# Designing a nanobody against an HPF/RaiA family protein

The target is a bacterial HPF/RaiA family ribosome-associated protein: MKIQINTDKNIQGTEKLEAYATEKINKSLTRFSDNITRIEVHLSDQNADKSGKDDIQCKLEARLKKLQPITVIGRNSAKEKALNDAVNKMKAALDTAVGKQREKS

The starting nanobody, numbered sequentially along its chain, is: QVQLVESGGGLVQSGDSLRLSCTASGRPVRLNFMGWYRQAPGKRRELVADITYGGGTAYADSVKGRFTISRDNTKDTVYLQMNSLKPEDTAVYYCNAYSFSTKETYWGKGTQVTVSS

A model of the two together, with the target as the first chain:
Amino acid sequence: MKIQINTDKNIQGTEKLEAYATEKINKSLTRFSDNITRIEVHLSDQNADKSGKDDIQCKLEARLKKLQPITVIGRNSAKEKALNDAVNKMKAALDTAVGKQREKS
Amino acid sequence: QVQLVESGGGLVQSGDSLRLSCTASGRPVRLNFMGWYRQAPGKRRELVADITYGGGTAYADSVKGRFTISRDNTKDTVYLQMNSLKPEDTAVYYCNAYSFSTKETYWGKGTQVTVSS
């Protein structure tokens, strides 16, 4: 399972954030690692002019071996929480997709 | 290289419906995310709705139940069906897309939606 993380230039502290994201994704999605070829992450701040509260979007795509890709969007004012939201949504989507694949056997 | 062209905006009355369309042209790349943002005068651009290549959707709370986003991947087109429009929906609506393969975000020029009371 390969993980690629892309952050917009307006996101601060990207080294720590990328390390956190990699660890969180590996720990949270490890049970699907045989099904996943690649995880792609895009973090952006929709309030980039900094005159209001941050509006962080975390977009995740999981590319799967035998299924169509799954993508989800997490949102929060905090970077780490937006990522966590996206990872939790991806777990739920993967649980459903992989479960349905087993039932078709 | 990728161009987004919006259509379907206009002037309507409160309670009316509009359907926005946005078509991507140019370089043939997968658009992993397509969506709609809006900006009213003096306000920040805000997310309205977003849809993934696989069909996952997200909506702003202010439009849930009234707006529906959909996409046709064979035409690289995203749609926004806007029902029960309110004066506070008045804004320029921008199409947006992101491709993991190019690592680029694309924006349209926007289409005006005006809802009179």

Every structure and binding outcome here comes from computational prediction, not from measurement.

## Binder positions 100 and 33

What does F100H do in the binder's CDR3, given that the starting design has no reliable pose from which to read F100's contacts? The replacement is predicted to be damaging. The mutant also lacks a dependable pose, so contacts cannot explain the result.

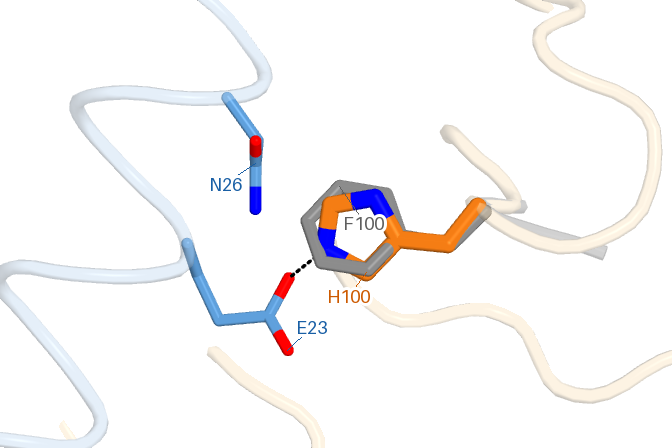
Overlay of F100H near target E23 and N26, with the old side chain gray, the new one orange and target residues blue, as in all close-ups. The close-ups each come from a single predicted structure, whose polar contacts are dashed; some don't hold up in repeat predictions, and the text doesn't count them.

How does F33I fare in CDR1, where F33 likewise has no known contacts? It is predicted to be advantageous and becomes the baseline, the best design so far. The nanobody now adopts a defined pose, with I33 against target K59, T71 and I73. A compact, branched side chain probably fits these strand residues better than a ring.

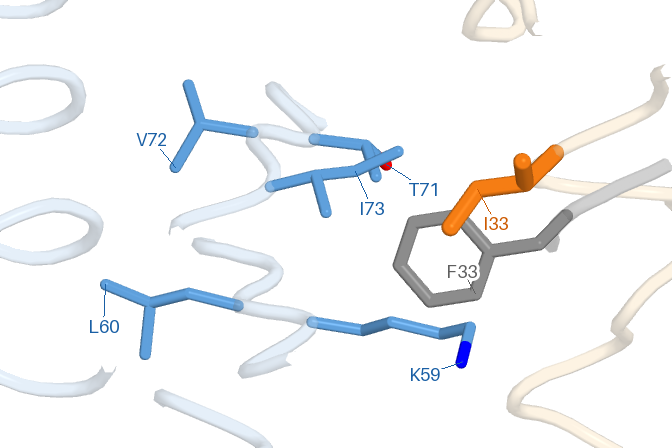
F33I with target K59, L60, T71, V72 and I73.

## CDR2 and the CDR3 aromatics

Binder D50 in CDR2 forms a salt bridge with target R75, so what follows from D50L? The prediction is severe damage, and the pose becomes uncertain. Leucine cannot pair with arginine's positive charge, which suggests that the bridge anchors the loop.

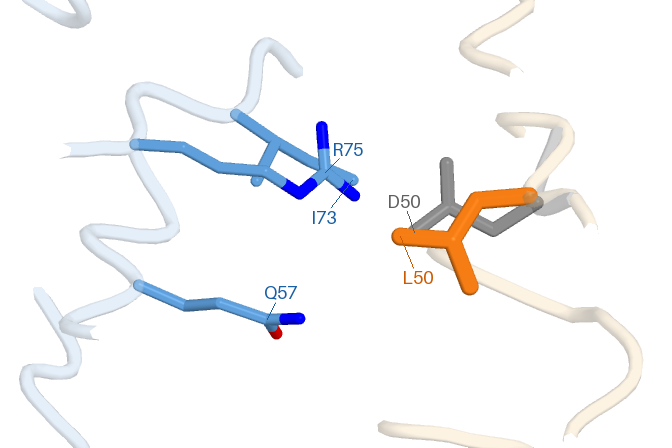
Overlay of D50L with target Q57, I73 and R75.

What happens with Y98L in CDR3, where the tyrosine rests against target H42 and K59? This mutant is predicted to be highly damaging, with no reliable placement. A flat ring may cover the histidine and the lysine's hydrocarbon stem in a way leucine cannot.

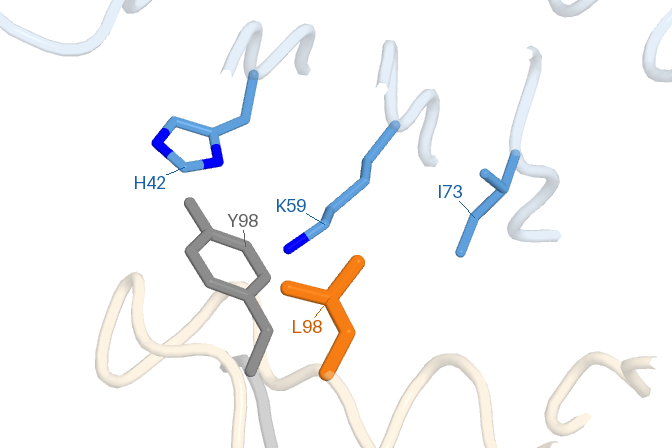
Y98L with target H42, K59 and I73.

Binder F100 now lies across target E40, V41, K59, L60 and E61. What is the effect of F100M? It is predicted to be very damaging and leaves the binding mode unresolved. Methionine is hydrophobic but flexible, and probably a poor substitute for a broad, rigid ring.

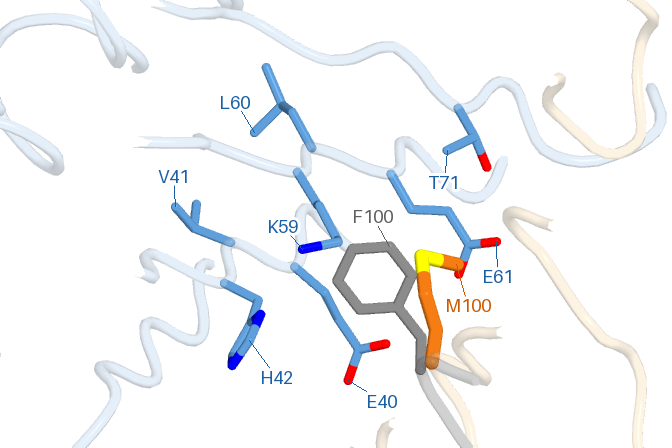
Overlay of F100M with target E40, V41, H42, K59, L60, E61 and T71.

And F100V, at the same contact with target E40, V41 and K59 through E61? Heavy damage is predicted, again without a trustworthy pose. Valine is likely too short to span the patch.

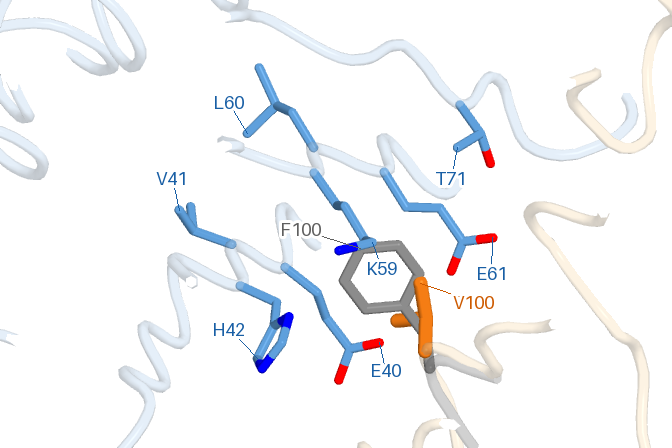
Overlay of F100V with target E40, V41, H42, K59, L60, E61 and T71.

How does A58D+F100M perform, when A58 in CDR2 only grazes target R75 and F100 covers that same patch? The pair is predicted to be strongly damaging, and no clear pose emerges. F100M alone does similar harm, so this says little about D58.

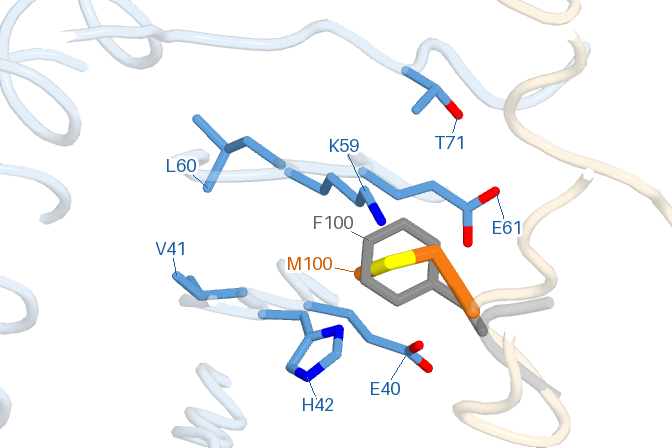
F100M with target E40, V41, H42, K59, L60, E61 and T71.

## The loops around target T71

What comes of Y53N+A58D, both in CDR2, where Y53 just brushes target Q68 and A58 just brushes R75? This combination is predicted to be advantageous, and both replacements join the baseline. N53 hydrogen-bonds to target T71, D58 forms a salt bridge with R75, and binder N32 gains packing against T71. Trading marginal contacts for matched polar ones plausibly helps, though neither replacement can be credited alone.

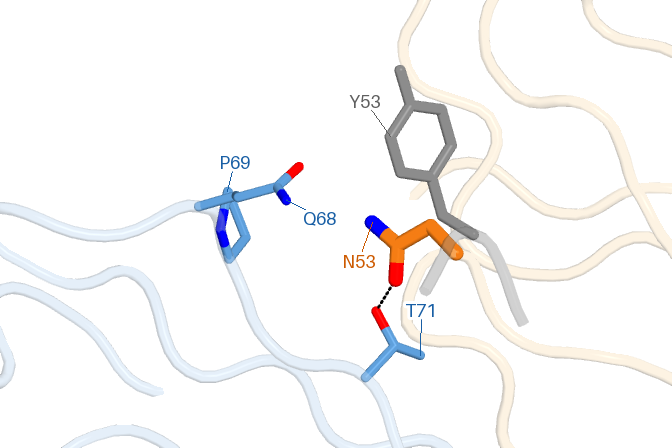
Y53N with target Q68, P69 and T71.

Binder Y98 contacts target H42 and K59, while F100 covers E40 through H42 and K59 through E61. How does Y98R+F100L fare? It is predicted to be severely damaging, with no settled pose. Both rings are gone, and arginine would bring positive charge near K59. Either could contribute.

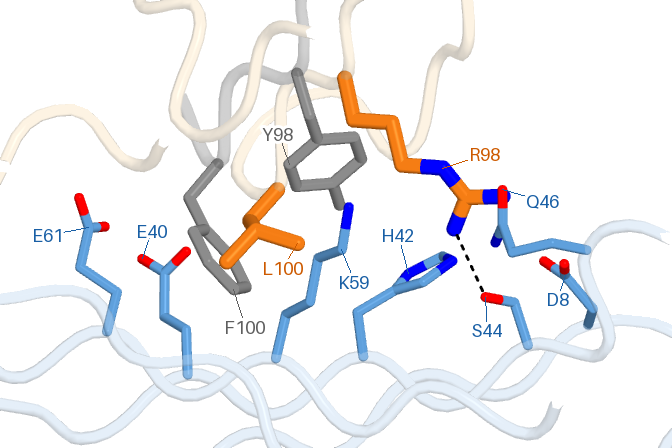
Y98R+F100L with target D8, E40, H42, S44, Q46, K59 and E61.

In CDR1, N32 hydrogen-bonds to target E61 and T71 and leans on T71, while I33 touches K59, T71 and I73. What does N32D+I33F do? The model predicts that it is highly damaging. D32 still rests on T71, but loses the hydrogen bonds and sits near the equally negative E61. F33 keeps isoleucine's partners and adds V72. Repulsion is a plausible cause, although the return of the less favored phenylalanine may matter too.

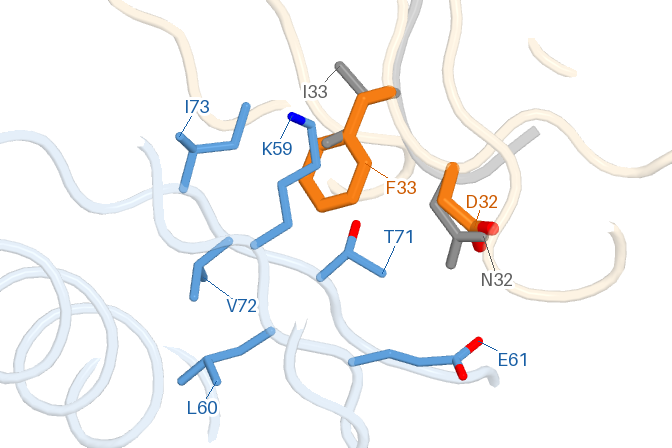
N32D+I33F with target K59, L60, E61, T71, V72 and I73.

What about N32H+Y98I, which alters the hydrogen-bond partner of target E61 and T71 along with the ring on H42 and K59? The mutant is predicted to be very damaging and cannot be placed reliably. Losing the ring could be enough, as Y98L suggests, so histidine's share is unknown.

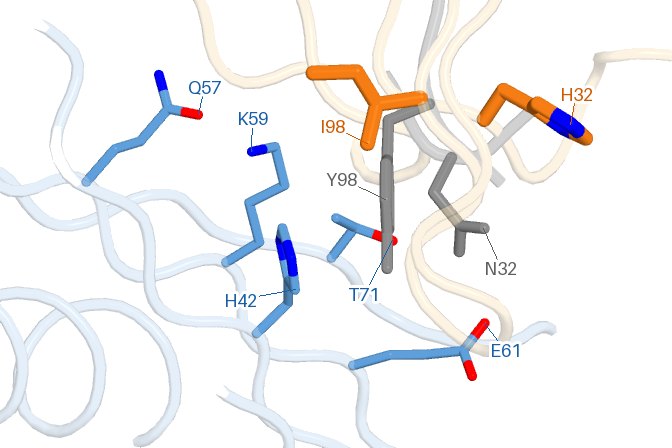
Overlay of N32H+Y98I with target H42, Q57, K59, E61 and T71.

Binder N53 hydrogen-bonds to target T71, and F100 still covers the patch from E40 to E61. Where does N53R+F100M lead? It leads to major predicted damage and an uncertain pose. The long arginine may not reproduce asparagine's hydrogen bond, but F100M prevents a separate verdict.

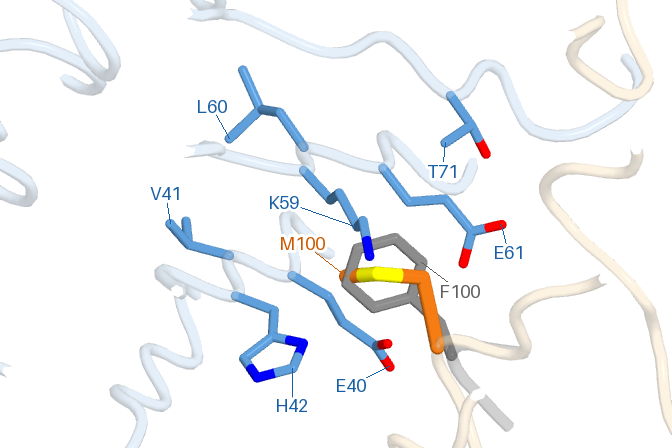
F100M with target E40, V41, H42, K59, L60, E61 and T71.

G54 in CDR2 makes no consistent contact with the target. What is the effect of G54N? The replacement is predicted to be advantageous and enters the baseline. N54 nestles against target I70 and hydrogen-bonds to the T71 backbone, while binder N53 gains a hydrogen bond to the P69 backbone. The amide side chain seems to reach main-chain groups that glycine leaves unused.

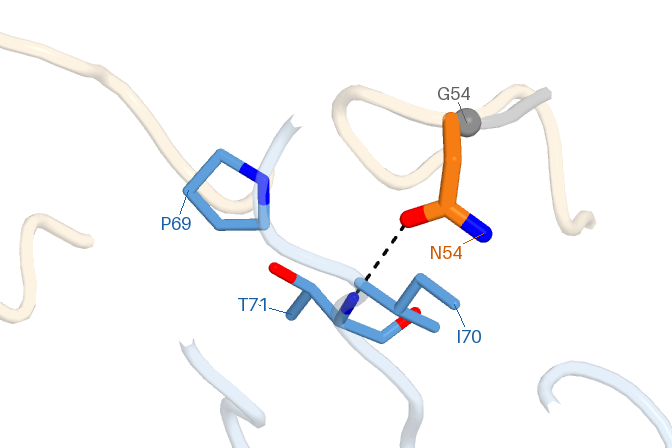
G54N with target P69, I70 and T71.

## CDR3 and its neighboring loops

How does N53Y+F100M fare, with N53 bonded to target T71 and the P69 backbone, and F100 on its usual patch? It is predicted to be strongly damaging. Y53 exchanges those hydrogen bonds for packing on Q68. M100 keeps E40, V41, K59 and E61 but loses H42 and L60. Elsewhere, binder Y98 gains a hydrogen bond to H42 and binder K103 touches target N6, but these apparently do not offset the losses.

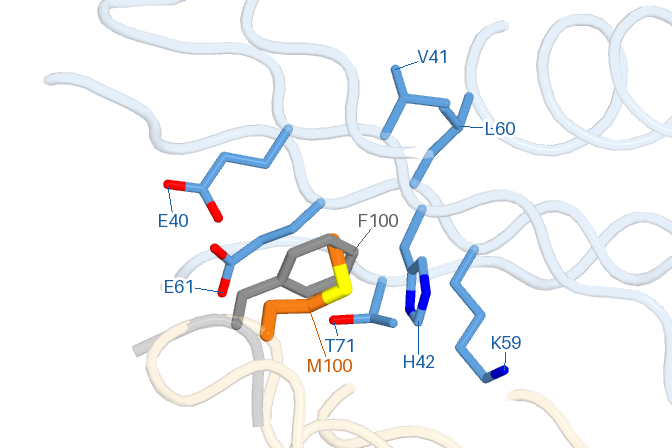
F100M with target E40, V41, H42, K59, L60, E61 and T71.

What results from Y98S+F100Y, which changes the ring on target H42 and K59 and the adjacent ring spanning E40 through H42 and K59 through E61? Severe damage is predicted, with no dependable pose. Serine probably leaves H42 and K59 uncovered, and the effect of Y100's added hydroxyl cannot be separated from that.

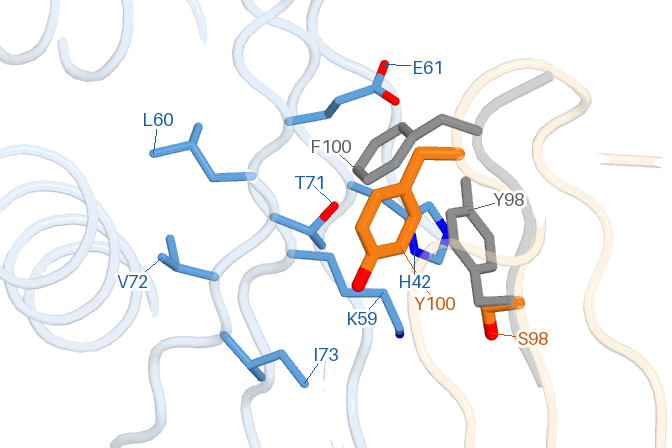
Overlay of Y98S+F100Y with target H42, K59, L60, E61, T71, V72 and I73.

Binder R30 in CDR1 forms a salt bridge with target E61, lies near the positive R63 and touches P69, while Y98 rests on H42 and K59. What does R30F+Y98W do? It is predicted to be advantageous, and both replacements are kept. F30 retains the P69 contact, shedding both the bridge and the like-charge pairing. W98 keeps tyrosine's partners. Relief of repulsion, a broader ring at 98, or both may explain the gain.

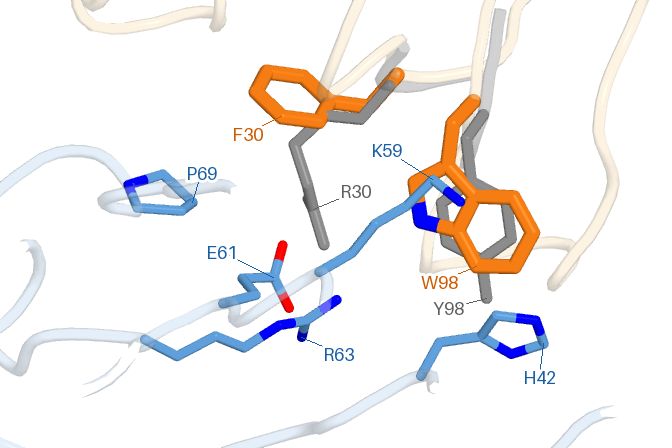
R30F+Y98W with target H42, K59, E61, R63 and P69.

## What this target wants

The best design carries R30F+F33I+Y53N+G54N+A58D+Y98W. It has a confidently modeled interface and is predicted to bind far better than the start.

Its sequence is: QVQLVESGGGLVQSGDSLRLSCTASGRPVFLNIMGWYRQAPGKRRELVADITNNGGTDYADSVKGRFTISRDNTKDTVYLQMNSLKPEDTAVYYCNAWSFSTKETYWGKGTQVTVSS

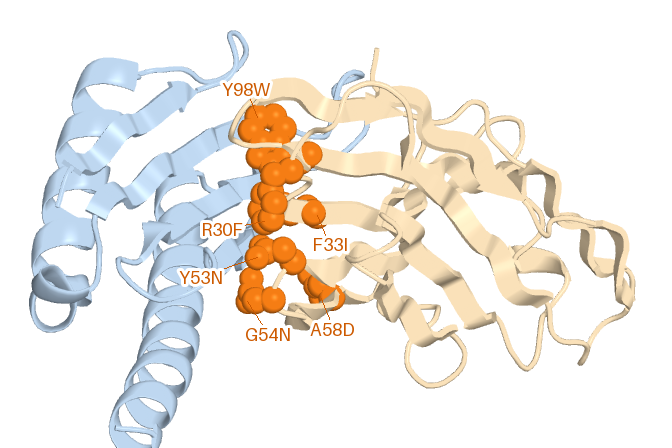
The final complex, with the target pale blue, the binder pale orange and side chains that differ from the start as orange spheres.

The predictions favor nonpolar cover over the target's strands. That means phenylalanine at binder position 100 across E40 through H42 and K59 through E61, a large aromatic at 98 on H42 and K59, and isoleucine at 33 on K59, T71 and I73. Binder F30 rests on the nearby loop residue P69.

Around this core, they favor short polar side chains. Binder N32, T52, N53 and N54 all hydrogen-bond to target T71, with N32 also reaching E61 and N53 reaching P69. Aspartates at 50 and 58 pair with target R75. Binder K103 also pairs with target E40, and framework R44 hydrogen-bonds to target N47, though neither position is varied here.

The clearest predicted liabilities are nonaromatic residues at 98 or 100 and losing the acid at 50. Phenylalanine at 33 is also disfavored. Negative charge at 32 and bulky residues at 53 look unfavorable too, but that evidence comes only from combined replacements.